# Minibinder design against a VHS domain-containing protein

The target was a VHS domain-containing protein from Mesangiospermae.

Target sequence: MAASDLVNAATNENLKEVDWGKNIQICELVAKHHGQGKDVIKSVKKRLRSKNTNVQLFSVMLLEMLLNNCGEHIHMQIIDNRVLPLLVKIVKKKTQMPVEERIFLLLEAVQTLVGGASGKFPQYYYAYCDLMVCTLNS

Starting binder sequence: RRRRRTQEYEEFLATPEGQEFLEELERLVARYQSGNLDADAFSEEANEIMELLIEVLEEALGYSPEEAREFADFLMTTYLFVRRLAA

This is the structural model for those sequences.
Amino acid sequence: MAASDLVNAATNENLKEVDWGKNIQICELVAKHHGQGKDVIKSVKKRLRSKNTNVQLFSVMLLEMLLNNCGEHIHMQIIDNRVLPLLVKIVKKKTQMPVEERIFLLLEAVQTLVGGASGKFPQYYYAYCDLMVCTLNS
Amino acid sequence: RRRRRTQEYEEFLATPEGQEFLEELERLVARYQSGNLDADAFSEEANEIMELLIEVLEEALGYSPEEAREFADFLMTTYLFVRRLAA
């Protein structure tokens, strides 16, 4: 089954709730087969562009699961495929408030997890800072 | 404001109820990783844990049902498998 089919199933607009089993199967696929990470991330990026709010929310939630479960190679794929600029753009449009709030939480949590500006993946910190002023609260 | 959001999640996890939640997730993941659950059974048990968490959030913290679900969803996506990937 192609990575895009799995991602589309986990982010399907007709889902009534997060399908934890499908999410964990995708995370396992990526964790065990690092070559699949690129295709999964590209598919998630496409789903994030959906005009359907549920598809976007499920896509953000899948992205959260991936970044917490799949090790450093998934962070490299997220950065290399320019997912972070897309997340920032979505928040700055201010057209999908539940999605915007979820993305903000994602960026706040992950930049802390990976060590912020001094960590291995400071790009998360820079995306987070783009959405807010960090100097006044330190 | 930004520190309040993620700090609130971390404060809950420091409570006995939050620690019990993390232990339930760890046990669920261990059973799945050992081959004792398939993905559908994993989904069912994950939802059971989440529903219990929602009840705790409503009763202990006074959250509305909607607030409790949003809080619980984020805890699930952030801390499911967290210990597996900490290496």

All structures and outcomes described here are predictions from a structural model, and none was verified by experiment.

1. The swaps Y9I and Y32F were expected to weaken the complex relative to the starting design, and neither was kept. Binder Y9, in helix 1, had rested against target L105, whereas isoleucine found no lasting partner. In helix 2, F32 still met target I24 but lost the tyrosine's packing and hydrogen bond with target E28, a bond that phenylalanine has no hydroxyl to make. Either loss could have contributed.

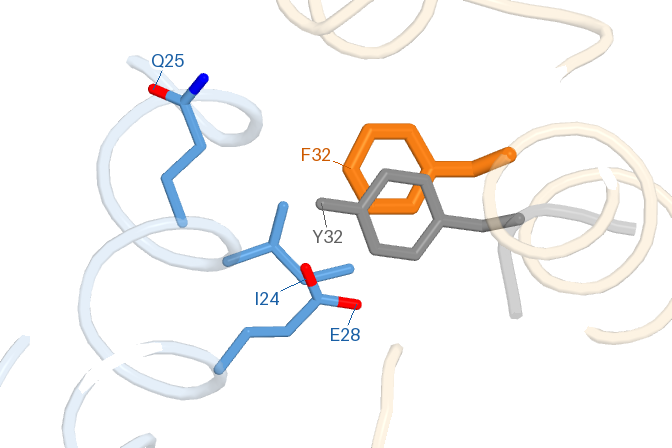
Y32F is shown with the old side chain in gray, the new one in orange and target I24, Q25 and E28 in blue. The close-ups each come from a single predicted structure, whose polar contacts are dashed; the text follows the consensus of the predictions, so the two can differ.

2. The binder was modified through M50V and L80Y, and its predicted affinity fell sharply. In helix 3, valine stayed against target W20, as methionine had. Binder loop residue L80 had touched target W20 and M65 and made a backbone hydrogen bond to target N69, all of which the tyrosine gave up. The binder also shifted on the target, perhaps because the ring fitted poorly, and the starting design was retained.

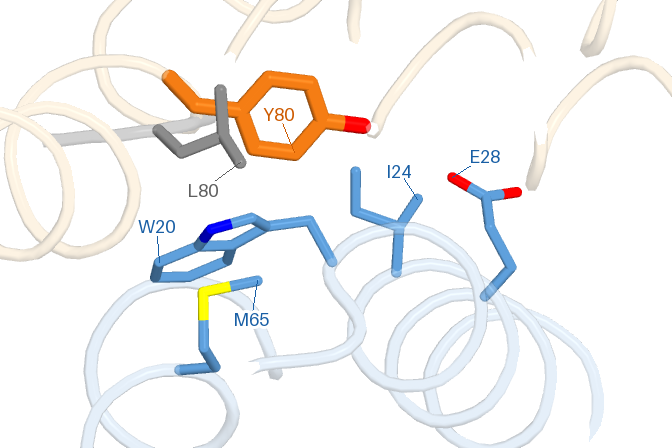
L80Y is shown with target W20, I24, E28 and M65.

3. The modelled effect of R3Y and F74L was reduced target engagement, so both were dropped. Position 3, in the binder's N-terminal loop, went from grazing target E108 to grazing target F104. In helix 4, F74 had spanned target E64, R102, L105 and A109, while leucine reached only R102 and L105. The broader aromatic ring probably covered this patch better.

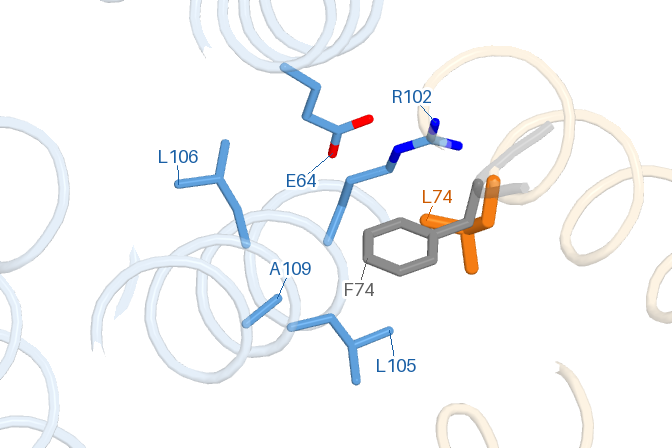
F74L is shown with target E64, R102, L105, L106 and A109.

4. With T6L installed, the mutant was predicted to be a superior binder, and it became the best design so far. Threonine in helix 1 had touched only target E108. Leucine lay against target E108, A109 and T112 and added a backbone hydrogen bond to E108, so a longer nonpolar side chain appeared to suit this helical surface. Nearby, binder R3 settled against target F104, and binder R5 moved its salt bridge from target E101 to E108.

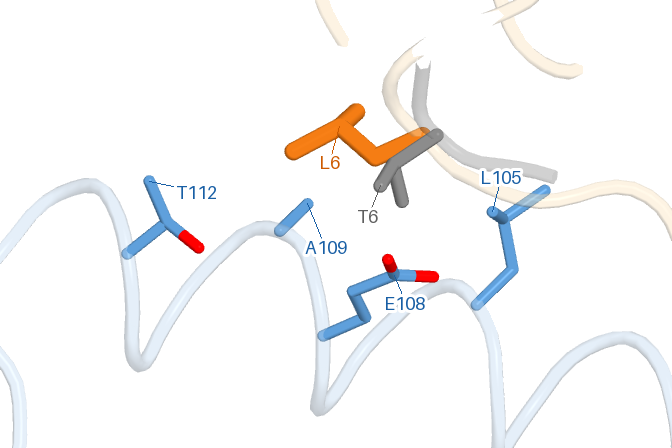
T6L is shown with target L105, E108, A109 and T112.

5. When the binder took on R3V and M50W, its computed engagement was severely impaired, and the swaps were discarded. Valine lost the arginine's contact with target F104. Tryptophan at position 50 reached target E17 as well as W20, but the binder moved and its R5 and L6 lost interactions with target E108. The bulky indole may have been hard to accommodate beside target W20.

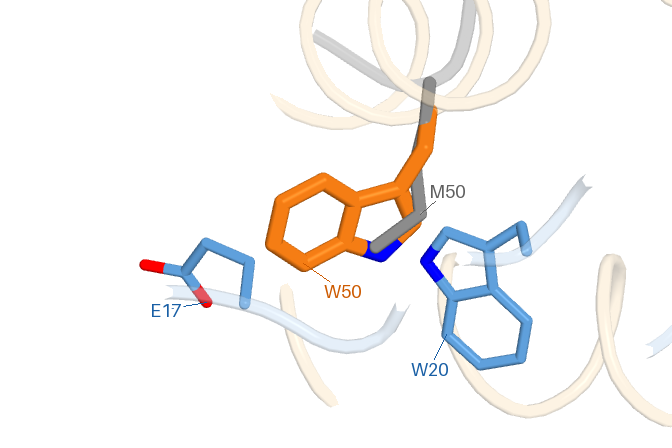
M50W is shown with target E17 and W20, with the old binder laid onto the new pose.

6. Together, T77S and T78E were expected to weaken the complex greatly, and they were not carried forward. Binder T77, in helix 4, had nestled among target W20, M61, E64 and M65 while hydrogen bonding to target E64 and R102. Serine preserved those bonds but no longer reached W20 or M61. Binder position 78 only brushed target N68 before and after, so the lost packing at 77 was the more visible change.

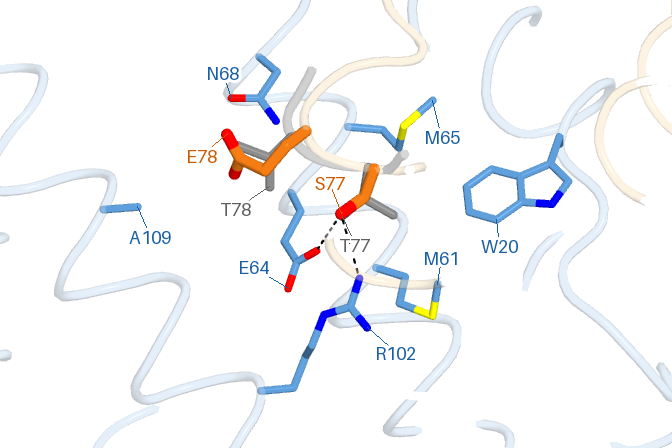
T77S and T78E are shown with target W20, M61, E64, M65, N68, R102 and A109.

7. The binder was altered through T77S alone, and its predicted affinity dropped steeply, so threonine stayed. Serine again held the hydrogen bonds to target E64 and R102, this time losing target M61 and M65. Binder R5 and L6 also lost their polar links to target E108. In this background at least, threonine's methyl group seemed to help seat helix 4 against the methionines.

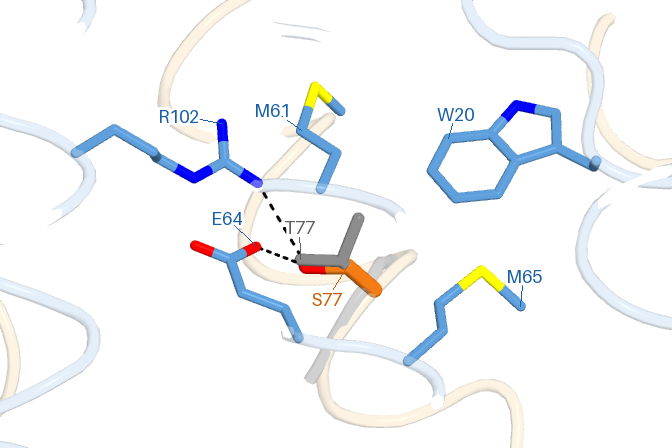
T77S is shown with target W20, M61, E64, M65 and R102.

8. The computed effect of V82P was a large loss of engagement relative to the best design so far, which was retained. In the binder's C-terminal loop, valine had touched target I24 and made a backbone hydrogen bond to target N69. Proline merely skimmed target N68 and N69. It restricts the backbone and lacks an amide hydrogen, and either property could have disturbed the loop's fit.

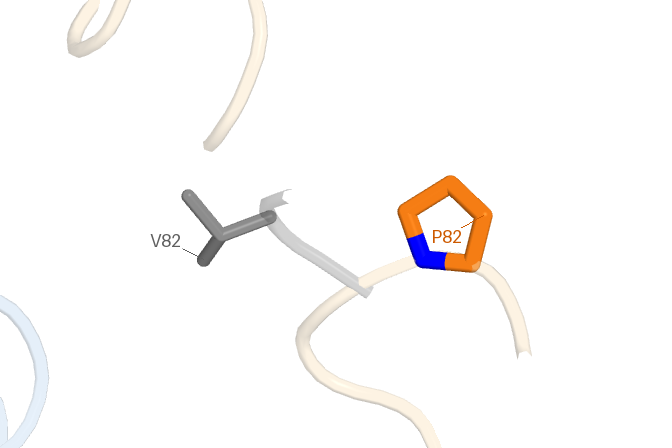
V82P is shown with the old binder laid onto the new pose and no target residue near enough to draw.

9. With L6A in place, the mutant was predicted to be a far inferior binder, and leucine was kept. Alanine made no persistent contact where leucine had met target E108, A109 and T112. The salt bridge from binder R5 to target E108 also vanished, as did the contact of binder Y9 with target L105. Together with mutant 4, this suggested that position 6 needed more nonpolar reach than alanine or threonine offered.

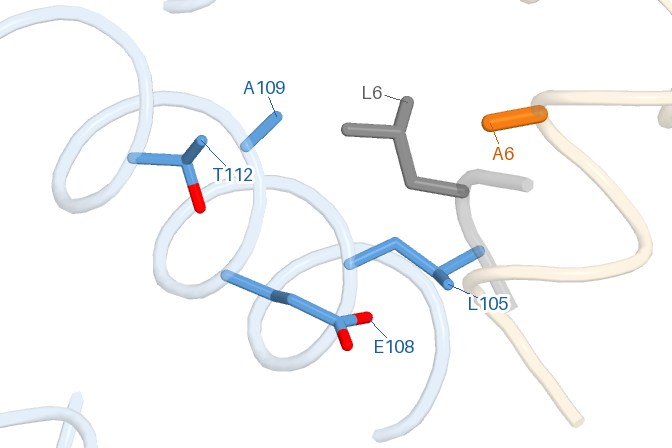
L6A is shown with target L105, E108, A109 and T112.

10. Once the binder took on A46V, its modelled engagement was badly impaired, and the swap was rejected. Both alanine and valine in helix 3 lay against target W20, so the local contacts did not explain the result. Farther away, binder R5 and L6 lost interactions with target E108. The branched side chain may have been too large for its space and nudged the rest of the interface.

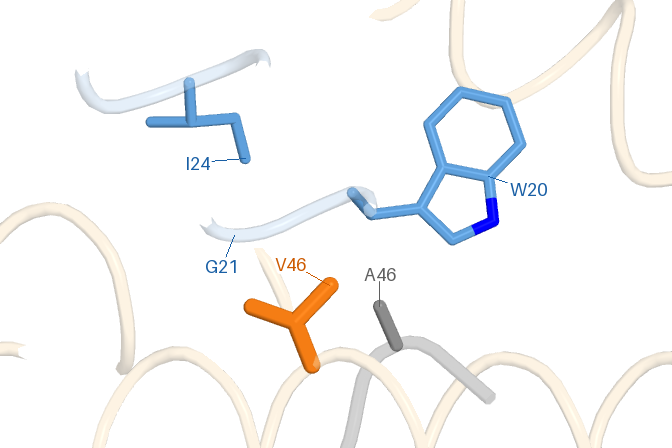
A46V is shown with target W20, G21 and I24.

11. The pair R3W and R83E was expected to strengthen the complex, and both joined T6L in the best design so far. Arginine at position 3 had touched only target F104, whereas tryptophan spread over target V91, M97, E100, E101, F104 and T135. In the binder's C-terminal loop, E83 gave up the arginine's contacts with target A31 and N69. The fit of a large ring to a partly nonpolar patch was the likelier source of the gain, although neither swap was tested alone.

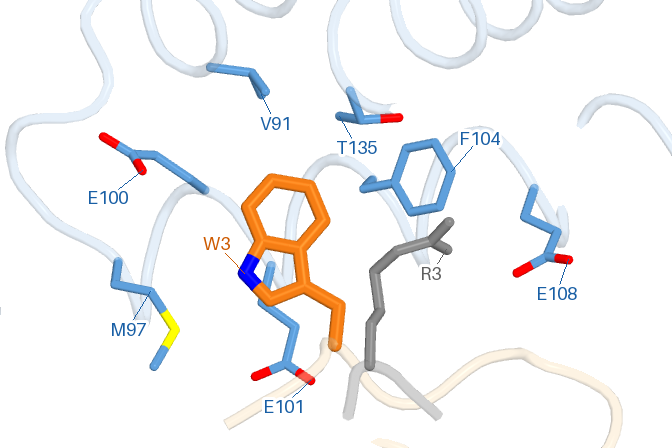
R3W is shown with target V91, M97, E100, E101, F104, E108 and T135.

12. The binder was changed through R5L and D73Y, and its predicted affinity fell a long way, so neither was adopted. Loop residue R5 had lain against target F104, formed a salt bridge with target E108 and hydrogen bonded to target Y128. Leucine, whose side chain can form neither bond, touched only target L105. In helix 4, Y73 kept target M61 and added V18 and W20, but lost the backbone hydrogen bond to target R102. The new nonpolar contacts apparently did not repay these losses.

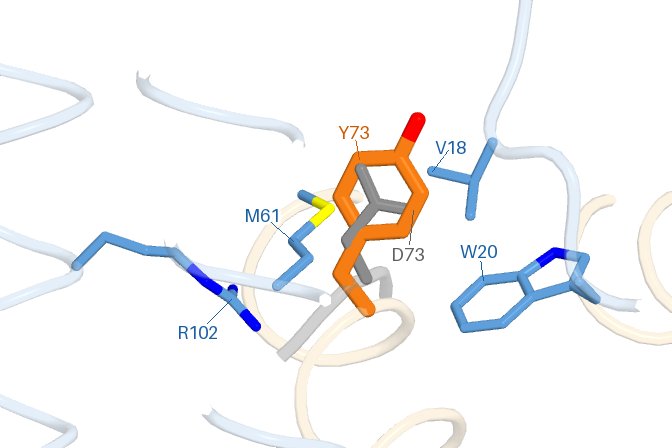
D73Y is shown with target V18, W20, M61 and R102.

13. The predicted effect of T77K was greatly reduced engagement, leaving the best design so far unchanged. Lysine formed a salt bridge with target E64, but it lost threonine's contacts with target W20 and M61 and brought a positive charge close to target R102. Repulsion and poorer packing probably outweighed the new charge pair.

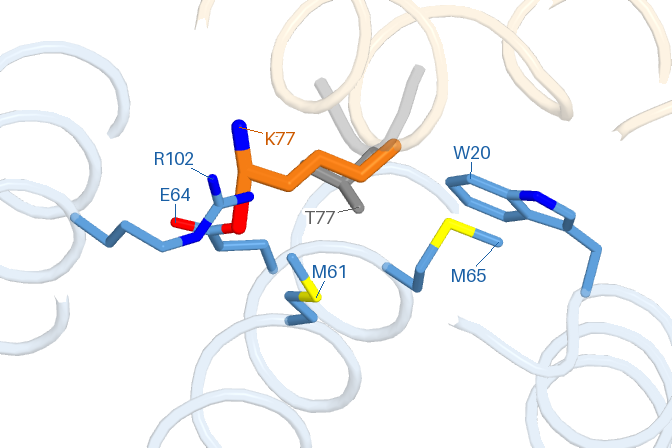
T77K is shown with target W20, M61, E64, M65 and R102.

14. With D73Q and T77S installed, the mutant was modelled as a roughly equivalent binder and was not taken forward. Glutamine stayed against target M61 and exchanged the backbone hydrogen bond to target R102 for a hydrogen bond to target E17, which also gained a salt bridge from binder R69. Serine kept target W20, M61 and E64 but lost M65, N68 and R102. Because T77S alone had been very costly in mutant 7, either Q73 or the swaps adopted since then may have cushioned it.

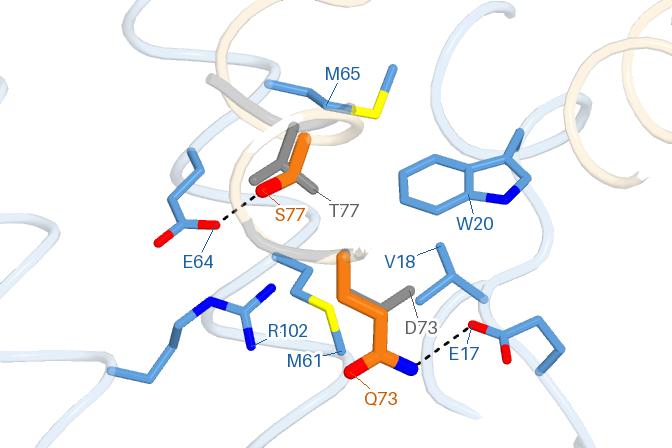
D73Q and T77S are shown with target E17, V18, W20, M61, E64, M65 and R102.

15. When the binder took on W3R and V82P, its predicted engagement was impaired, and both were set aside. Arginine touched target F104 and hydrogen bonded to target T135, but left the rest of the tryptophan's patch uncovered. Proline again lost valine's contacts with target I24 and N69. Since V82P had been harmful alone, this mutant could not establish how much binder W3 contributed.

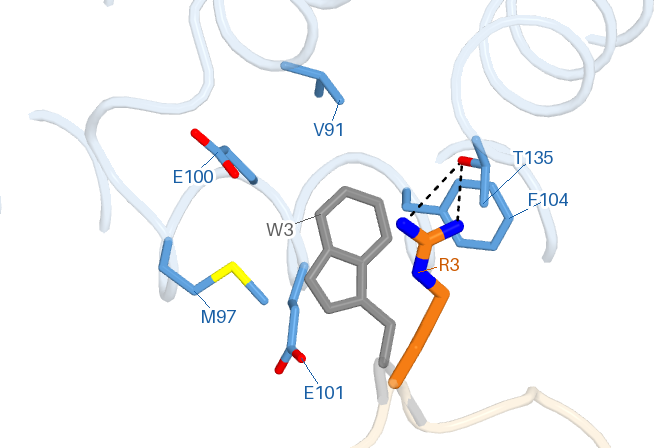
W3R is shown with target V91, M97, E100, E101, F104 and T135.

16. The swaps R4L and T78L were expected to weaken the complex substantially and were not retained. In the N-terminal loop, L4 lost the backbone hydrogen bond that arginine had made to target E101. In helix 4, L78 gained one to target N68, which threonine had only grazed. Binder W3 also slipped from target V91, and binder R5 lost its packing against target E108, so a disturbed N-terminal loop was one plausible cause.

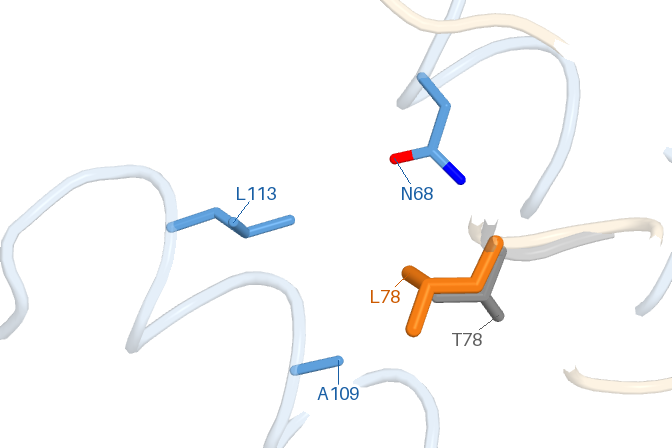
T78L is shown with target N68, A109 and L113.

17. The binder was modified through L80M, and its predicted affinity held roughly steady, so leucine remained. Methionine preserved this loop position's backbone hydrogen bond to target N69 and added a contact with target M65. A flexible nonpolar side chain of similar size seemed to be tolerated, although the extra contact brought no clear benefit.

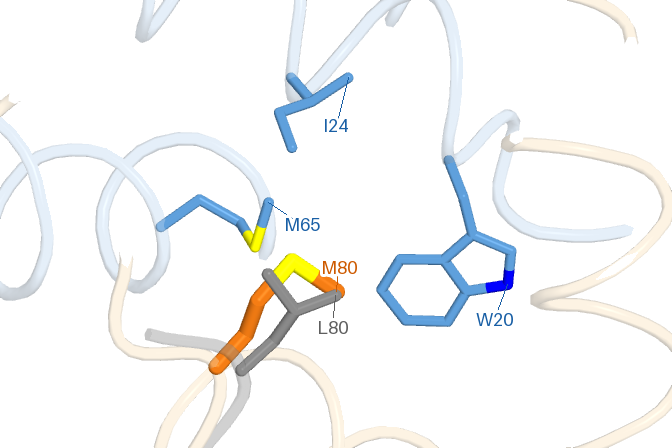
L80M is shown with target W20, I24 and M65.

The best design overall was mutant 11, which carried R3W, T6L and R83E and was predicted to bind far better than the starting design, with a confidently modelled interface.

Final binder sequence: RRWRRLQEYEEFLATPEGQEFLEELERLVARYQSGNLDADAFSEEANEIMELLIEVLEEALGYSPEEAREFADFLMTTYLFVERLAA

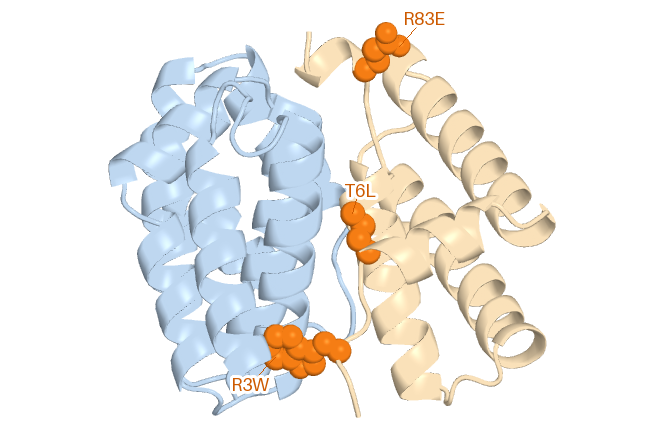
The whole final complex is shown with the target in pale blue, the binder in pale orange and the side chains that differ from the start as orange spheres.

The predictions favored a binder that covered both the target surface around F104 and E108 and the one around W20, M61 and M65. On the first, the clearest preference was for a leucine-sized nonpolar side chain at binder position 6. Paired swaps also pointed, less directly, to tryptophan at 3, arginine at 5 to pair with target E108, and aromatic rings at 9 and 74 against target L105.

Around target W20, the favored binder had a small alanine at 46, methionine at 50 and threonine at 77, which combined close packing with hydrogen bonds to target E64 and R102. Binder F42, S43, N47 and M76 also lined this area but were never varied. Beside it, the preferred design had tyrosine at 32 to bond with target E28, and valine at 82 and leucine at 80 along target N69, with methionine about as good at 80.

The predictions argued against alanine at binder position 6, valine at 46, lysine at 77 and proline at 82, while serine at 77 was tolerated in only one setting. Many unfavorable swaps also loosened the hold of binder R5 and L6 on target E108 from a distance, so the models favored new contacts that left the rest of the interface seated.